# Mutating a nanobody against ribosomal protein bS6

The target is the bacterial small ribosomal subunit protein bS6.

Target sequence: MQRMRFYEVTFIVDDQIGEESIKAEVKKIEDFIGNNGGKVEKTGSLGTRRFAYPIKKREHGYYSFIQFWADPPLLPSLESSLRLDEAILRYLIVAAPKKHSEEQNREESPETSEER

Starting nanobody, numbered sequentially along the chain: QVQLVESGGGLVQAGDSLRLSCAASGRISEYDAMGWFRQALGKEREFVAVILLIFGLTYYTDSVKGRFTISRDNAKNTVYLQMNSLKPEDTAVYYCARGVWRSFWRFGEVNSYRYWGQGTQVTVSS

Predicted complex (target, then binder):
Amino acid sequence: MQRMRFYEVTFIVDDQIGEESIKAEVKKIEDFIGNNGGKVEKTGSLGTRRFAYPIKKREHGYYSFIQFWADPPLLPSLESSLRLDEAILRYLIVAAPKKHSEEQNREESPETSEER
Amino acid sequence: QVQLVESGGGLVQAGDSLRLSCAASGRISEYDAMGWFRQALGKEREFVAVILLIFGLTYYTDSVKGRFTISRDNAKNTVYLQMNSLKPEDTAVYYCARGVWRSFWRFGEVNSYRYWGQGTQVTVSS
């Protein structure tokens, strides 16, 4: 059994698909992780935000993130799934420290120190 | 190696506007965070604004929200800080900073940024 590592995927959903379809997209990603041996720890959102510049000819989109445990081989398959999903405008997966998942409180102003 | 050069500082009166520029000499990745910090005389360097390039996502410290706007030009190697309704308390040396996106939890912290410009002075008289 490989050691699971802690990751965070941040992604933008095309908010033009509507609120119910956005929820379905987020759930689809959660289910992909769970069905492929991962474990979702936390799902969150920044809501719909205006981009600083156009992304795929859109000016706004729905921002969400999922923090999860997974074996590293899950990541290429998750990226492939996200890349093929036309409702996902952008995504980024990063390795994340476990302590941040327990202490995080994502805000528009990051002035409060969350430093470790 | 990336070098960052700030410009656009100066002496202005309260209520005026200034636009700061940060030119990068090397390639900036879509995965970079580009930020502005400021340091007033006798104080610690503090976070002002950041743009997370891959997501077009911006954050601001509370004291500048609604007055300052961080942006990027189409060339992708220059970041701007538009500073409107300037106040004497905005007086500081302003630094451009570059870091790599690690997660949303630390982009307001100096230690999240590996590359720094030399700074440009902004002085706001009353």

All structures and binding outcomes here are computed predictions, not measurements.

## Phe104Gln + Gly108Leu

In the nanobody's CDR3, Phe104 rests against target Phe65, while Gly108 has no lasting contact. The change seems to do nothing for predicted binding, so the starting design remains the parent sequence. The pose shifts, and Gln104 forms a backbone hydrogen bond with target Glu8, which may offset the lost aromatic packing. Leu108 finds no partner.

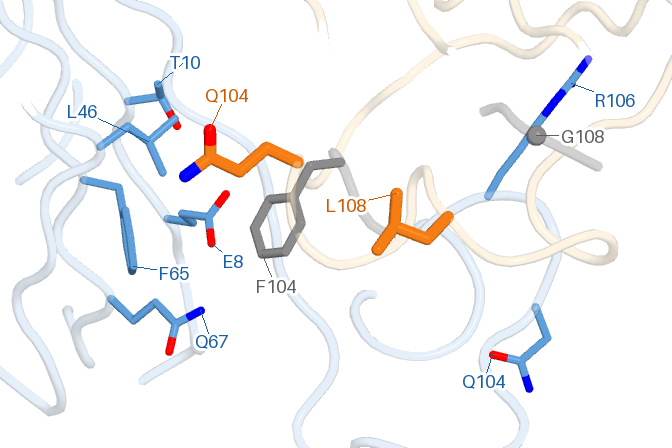
Phe104Gln + Gly108Leu with target Glu8, Leu46 and Phe65; old side chains are gray, new ones orange and target residues blue. Dashes in these pictures mark polar contacts in a single prediction; only those that persist from model to model count as bonds in the text.

## Phe55Tyr + Gly56Val

Phe55 in CDR2 sits among target Thr10, Ile12, Tyr63, Arg90, Tyr91 and Leu92, with a backbone hydrogen bond to Tyr63. Its neighbor Gly56 bonds backbone to backbone with target Ala52. Judged against the parent sequence, the pair confers greatly diminished predicted binding. No reliable pose emerges. Both mutations add bulk, so either could crowd the loop.

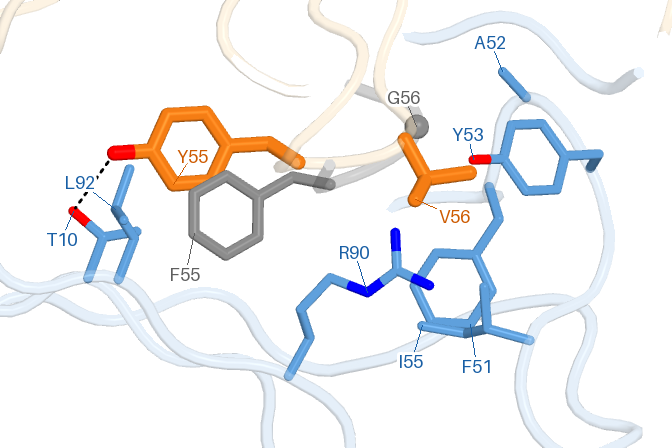
Phe55Tyr + Gly56Val with target Thr10, Ala52, Tyr53 and Leu92.

## Phe55Tyr

This mutant only adds a hydroxyl to the ring lying against target Thr10, Ile12 and Leu92. Owing to Phe55Tyr, the modelled complex weakens sharply. The nanobody cannot be placed with confidence, but this mutation is evidently enough for a large loss. The largely nonpolar pocket probably lacks the room or the hydrogen-bond partner that a buried hydroxyl needs.

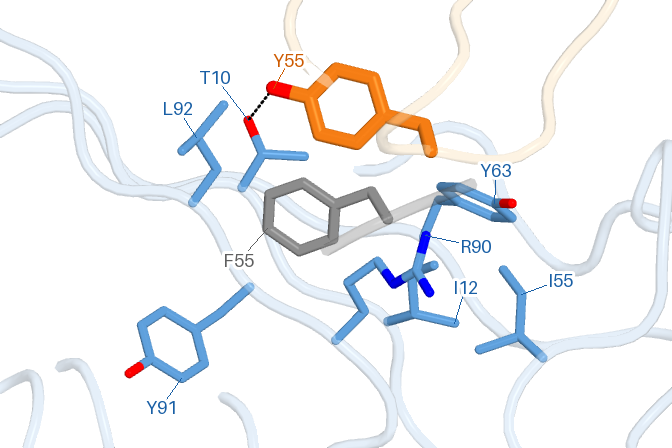
Phe55Tyr with target Thr10, Ile12, Tyr63 and Leu92.

## Phe55Tyr + Arg102Glu + Trp105Tyr

The same pocket mutation comes with two in CDR3, where Arg102 grazes target Val94 and Trp105 has no stable contact. The change seems to hurt predicted binding badly. The pose is again uncertain. Phe55Tyr could account for the loss, and all that can be said of the other two is that they do not rescue it.

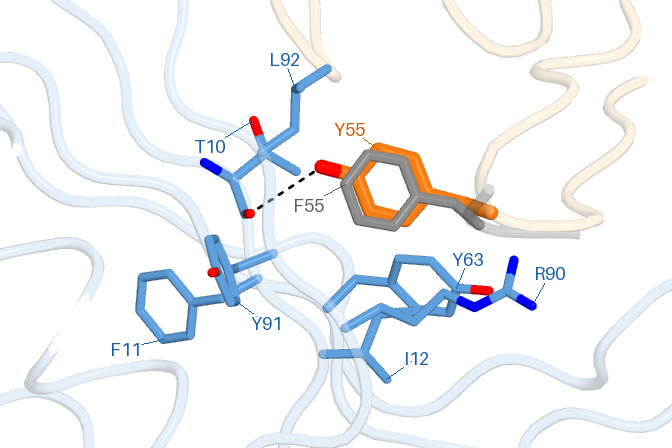
Phe55Tyr with target Thr10, Phe11, Ile12 and Tyr63.

## Phe55Lys + Ser103Thr

Phe55 fills the pocket beside target Ile12, and Ser103 in CDR3 lightly brushes target Glu8. Compared with the parent sequence, this mutant is predicted to bind far more weakly. There is no dependable pose to inspect. Burying a charged lysine among nonpolar groups is the likeliest cost, although Thr103 is not tested separately.

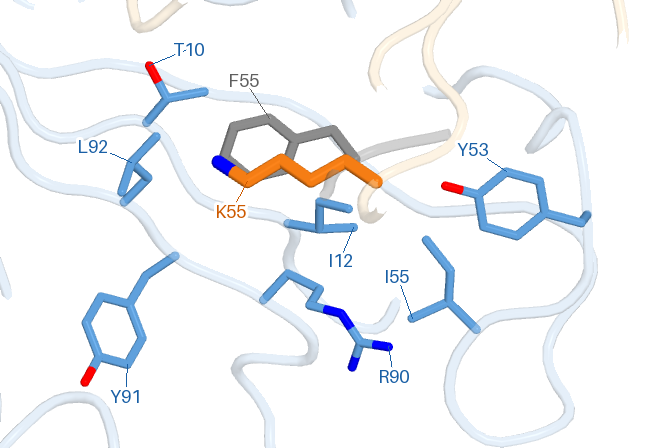
Phe55Lys, laid onto the parent pose, with target Thr10, Ile12, Arg90 and Leu92.

## Ser103Asn + Phe107Gly

Both CDR3 residues make only glancing contact, Ser103 with target Glu8 and Phe107 with target Pro110. With these mutations, the complex is expected to hold about as well as before, and the parent sequence stays. In a shifted pose, Asn103 skims target Glu8 and Pro97, while Gly107 makes no lasting contact. The ring at 107 appears to contribute little.

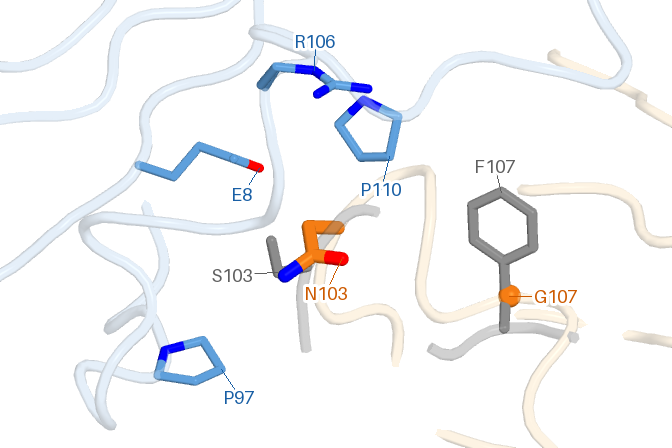
Ser103Asn + Phe107Gly with target Glu8, Pro97 and Pro110.

## Leu53Tyr + Phe104Trp

Leu53 in CDR2 has a backbone hydrogen bond with target Tyr53, and the nanobody's Phe104 leans on target Phe65. The change seems to hurt predicted binding. Position 53 keeps its bond, and Gly56 gains a backbone bond with the same target residue. Trp104 covers target Leu46 and Phe65 and makes a backbone bond with Glu8. These added contacts do not explain the loss, though the pose also moves.

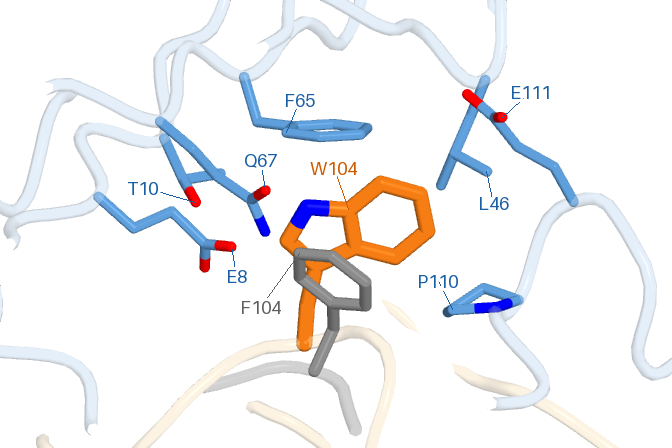
Phe104Trp with target Glu8, Leu46 and Phe65.

## Gly56Leu + Phe104Asn

Gly56 pairs with the backbone of target Ala52, while Phe104 gives CDR3 a hydrophobic contact with target Phe65. Judged against the parent sequence, these mutations confer much poorer computed binding. Leu56 keeps the pairing and reaches target Phe51, Tyr53 and Ile55. However, the pose shifts, Asn104 finds no steady partner, and the nanobody's Leu53 loses its hydrogen bond. Leucine may be too large at 56, the lost packing at 104 may matter, or both.

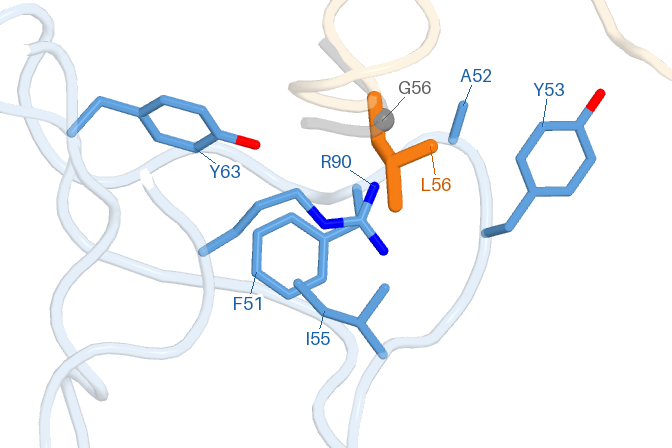
Gly56Leu with target Phe51, Ala52, Tyr53 and Ile55.

## Ile54Ala + Phe107Ile

Ile54 in CDR2 lies against target Leu92 and has a backbone hydrogen bond with target Arg90. Phe107 just reaches target Pro110. Owing to the two mutations, the predicted complex weakens greatly. In the altered pose, Ala54 only grazes target Tyr53, Ile55 and Arg90, and Ile107 has no stable contact. Losing both the bond and the packing at 54 is a plausible cause, but neither mutation is isolated.

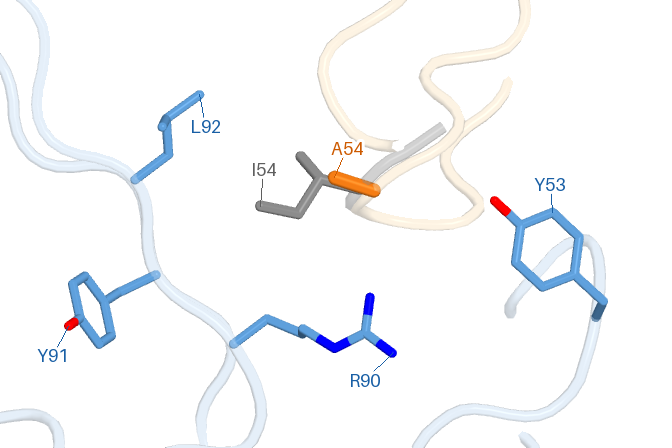
Ile54Ala with target Tyr53, Arg90 and Leu92.

## Tyr31Leu + Ile54Glu

Tyr31 in CDR1 and Ile54 in CDR2 both press on target Leu92. The change seems to hurt severely in the prediction. Leu31 still meets that leucine, whereas Glu54 retains only the backbone bond with target Arg90. As the pose moves, the nanobody's Phe55 stops packing against Arg90 and its Tyr59 picks up target Arg49. A carboxylate may be poorly suited beside the target leucine, though the smaller residue at 31 could also contribute.

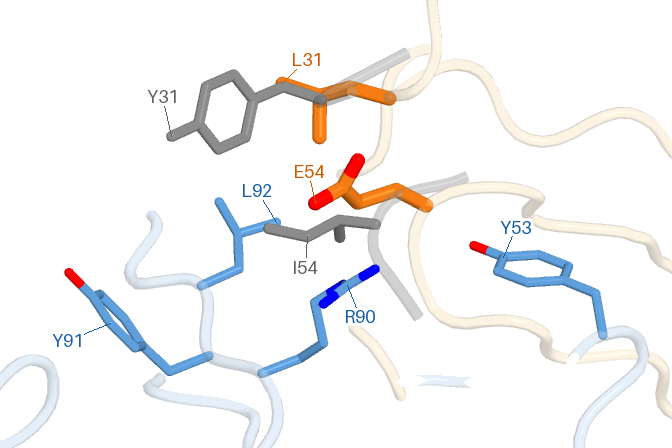
Tyr31Leu + Ile54Glu with target Tyr53, Arg90 and Leu92.

## Leu53Phe + Trp101Gly + Arg106Pro

Leu53 makes a backbone bond with target Tyr53. In CDR3, Trp101 covers target Leu92 and Val94, and Arg106 rests on target His100. Relative to the parent sequence, the trio confers diminished predicted binding. Phe53 keeps the bond in a shifted pose, but Gly101 and Pro106 lose contact. Uncovering the target's hydrophobic strand probably costs something, and glycine and proline may also reshape CDR3.

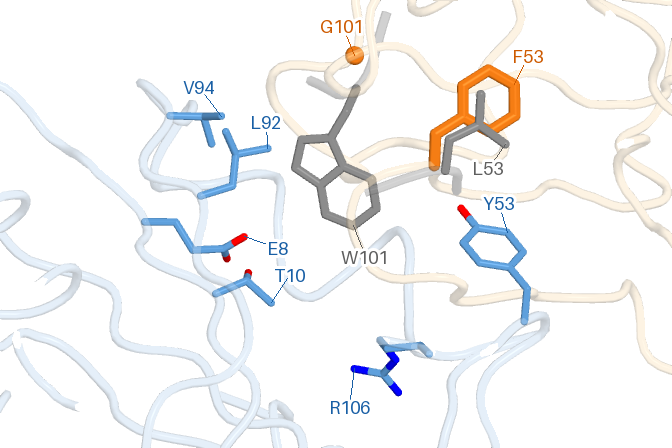
Leu53Phe + Trp101Gly with target Tyr53, Leu92 and Val94.

## Phe55Tyr + Tyr59Arg

Phe55 occupies the pocket at target Thr10 and Ile12, while Tyr59, further along CDR2, touches target Leu46 and Pro110. Owing to this pair, the modelled complex becomes much weaker. Tyr55 stays in the pocket but no longer packs against target Arg90 or Tyr91, and the shifted nanobody's Ile54 and Trp101 lose target Leu92. Arg59 keeps target Leu46 but lies near target Arg49, so charge repulsion may add to the cost of the hydroxyl.

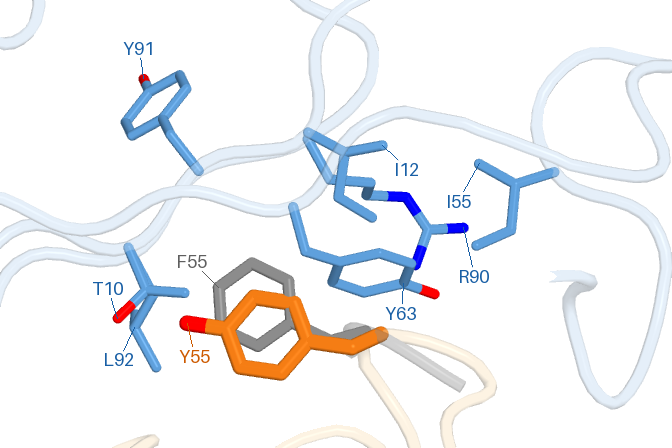
Phe55Tyr with target Thr10, Ile12, Tyr63 and Arg90.

## Phe55Leu + Phe104Ile

Two aromatic residues become aliphatic: Phe55 in the pocket and Phe104 against target Phe65. The change seems to help predicted binding, and this mutant becomes the parent sequence.

Leu55 gives up packing against target Tyr63 but keeps the backbone bond and the other pocket contacts. Ile104 reaches target Thr10 and Leu46 as well as Phe65. The pose adjusts, adding hydrogen bonds between Ile54 and target Tyr53 and between Trp105 and target Glu8. Smaller, still hydrophobic side chains may let the loops settle better, though the credit cannot be divided between them.

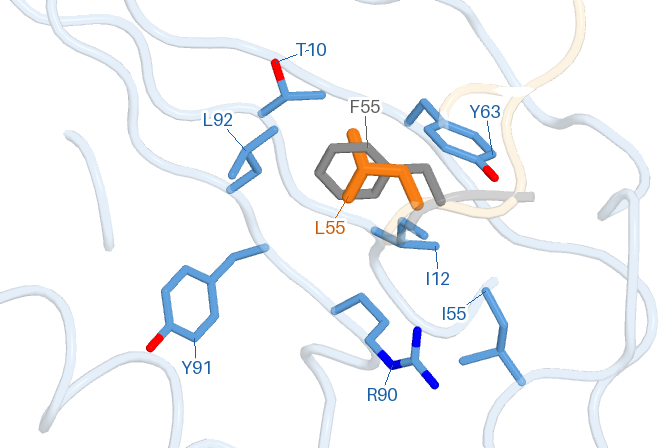
Phe55Leu with target Thr10, Ile12, Tyr63 and Leu92.

## Ile51Tyr

Ile51 in CDR2 touches target Ala52. Judged against the new parent sequence, Ile51Tyr confers essentially no change in predicted binding and is not kept. Tyr51 makes the same contact, which suggests there is room for a ring. The pose shifts, and new contacts from the nanobody's Gly56, Tyr59 and Ser103 may be balanced by Trp105 leaving target Phe65.

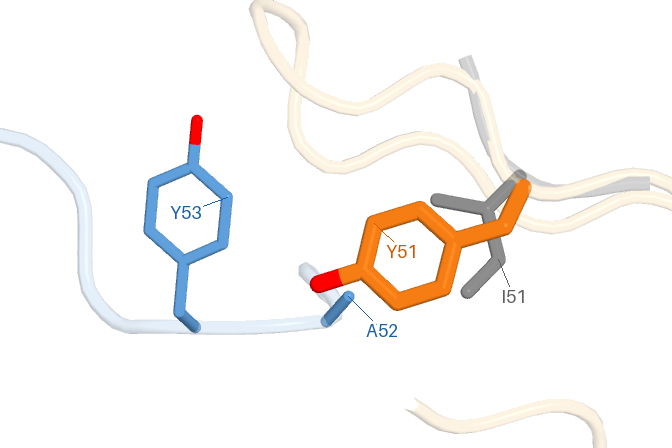
Ile51Tyr with target Ala52 and Tyr53, the parent nanobody laid onto the new pose.

## Trp105Leu

In the current parent sequence, Trp105 hydrogen-bonds to target Glu8 and lies across target Leu46 and Phe65. Owing to Trp105Leu, the predicted complex strengthens, and the mutation is carried forward.

Leu105 nestles against target Lys42 and Phe65. In CDR2, Leu53 gains packing with target Tyr53, Tyr59 gains target Leu46, and Gly56 adds a backbone bond with target Tyr63. Meanwhile, Ile54 loses its bond with target Tyr53, and both it and Trp101 leave target Leu92. Leucine may fit this patch more easily than tryptophan, although the benefit could partly lie in the rearranged contacts.

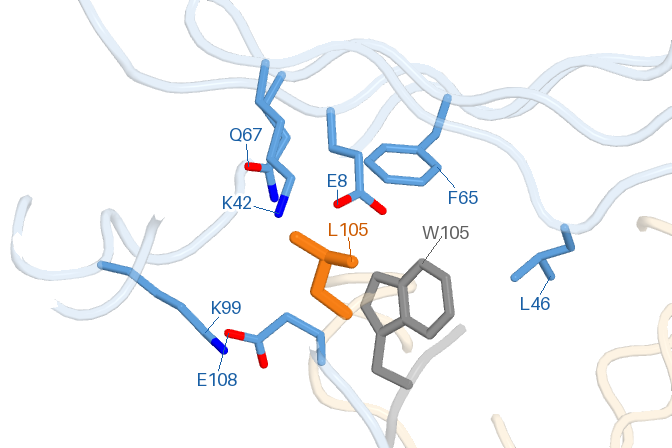
Trp105Leu with target Glu8, Lys42, Leu46 and Phe65.

## Leu105Asn

Leu105, which sits against target Lys42 and Phe65, is exchanged for a polar residue of similar size. The change seems to hurt predicted binding greatly, so leucine stays. Asn105 only brushes target Gln67. The loss comes even though the shifted pose returns Trp101 to target Leu92 and separates the nanobody's Arg106 from the like charge of target Lys99. This points to the value of nonpolar packing at 105 in this parent sequence.

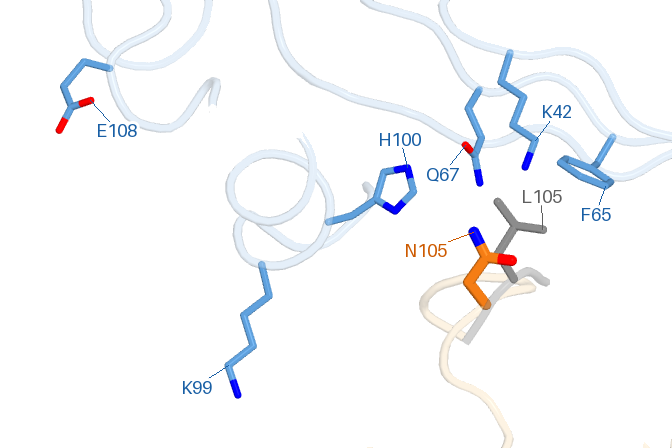
Leu105Asn with target Lys42, Phe65 and Gln67.

## Ile54Ala + Gly56Ala + Trp101Tyr

Ile54 now offers just its backbone bond with target Arg90. Gly56 has backbone bonds with target Ala52 and Tyr63, and Trp101 touches target Val94. Judged against the parent sequence, the trio confers improved predicted binding and is kept.

Those bonds all survive. Ala56 adds packing against target Phe51, Tyr53 and Ile55, the residues Leu56 reached, with much less bulk. Tyr101 covers target Leu92 and Val94 and hydrogen-bonds to target Glu8. Either gain could explain the result. Ala54, earlier part of a much poorer mutant, may be tolerated here because its backbone bond holds and Ile54 has already lost its packing role.

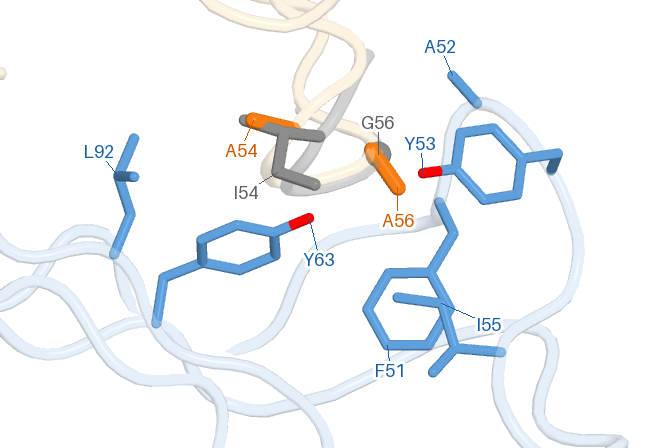
Ile54Ala + Gly56Ala with target Phe51, Ala52, Tyr53 and Ile55.

## Ile54Ala + Phe55Leu + Gly56Ala + Trp101Tyr + Phe104Ile + Trp105Leu

The best design overall carries these six mutations. It is predicted to bind far better than the starting nanobody, and its interface is modelled with confidence.

Final sequence: QVQLVESGGGLVQAGDSLRLSCAASGRISEYDAMGWFRQALGKEREFVAVILLALALTYYTDSVKGRFTISRDNAKNTVYLQMNSLKPEDTAVYYCARGVYRSILRFGEVNSYRYWGQGTQVTVSS

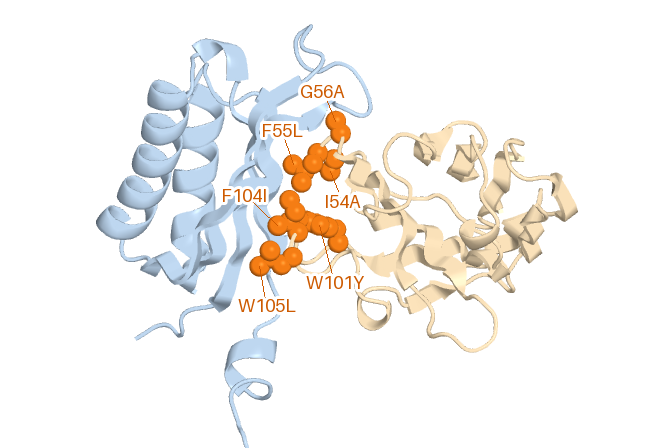
The final complex, with the target pale blue, the nanobody pale orange and the mutated side chains as orange spheres.

## What bS6 wants from a binder

The predictions favor a CDR2 held by backbone hydrogen bonds with target Arg49, Ala52, Tyr53, Tyr63 and Arg90. Within it, position 55 needs a nonpolar side chain against target Thr10 and Leu92, and the best design uses leucine. Position 56 suits a small residue, with alanine enough to reach the target's Phe51 to Ile55 loop. Position 54 can apparently be small when its backbone bond is preserved.

In CDR3, the predictions favor aliphatic residues at 104 and 105 around target Phe65, with the clearest evidence for Leu105. An aromatic residue at 101 covers target Leu92 and Val94, and tyrosine there also bonds to target Glu8. The nanobody's Tyr31 and Tyr59 add packing against target Leu92 and Leu46, respectively.

The predictions argue most directly against tyrosine at 55 and asparagine at 105. Combined mutants also cast doubt on lysine at 55, glutamate at 54, bulky residues at 56, arginine at 59 and glycine at 101. Larger side chains and extra contacts do not reliably improve predicted binding, and a close hydrophobic fit that preserves the backbone bonds appears to matter more.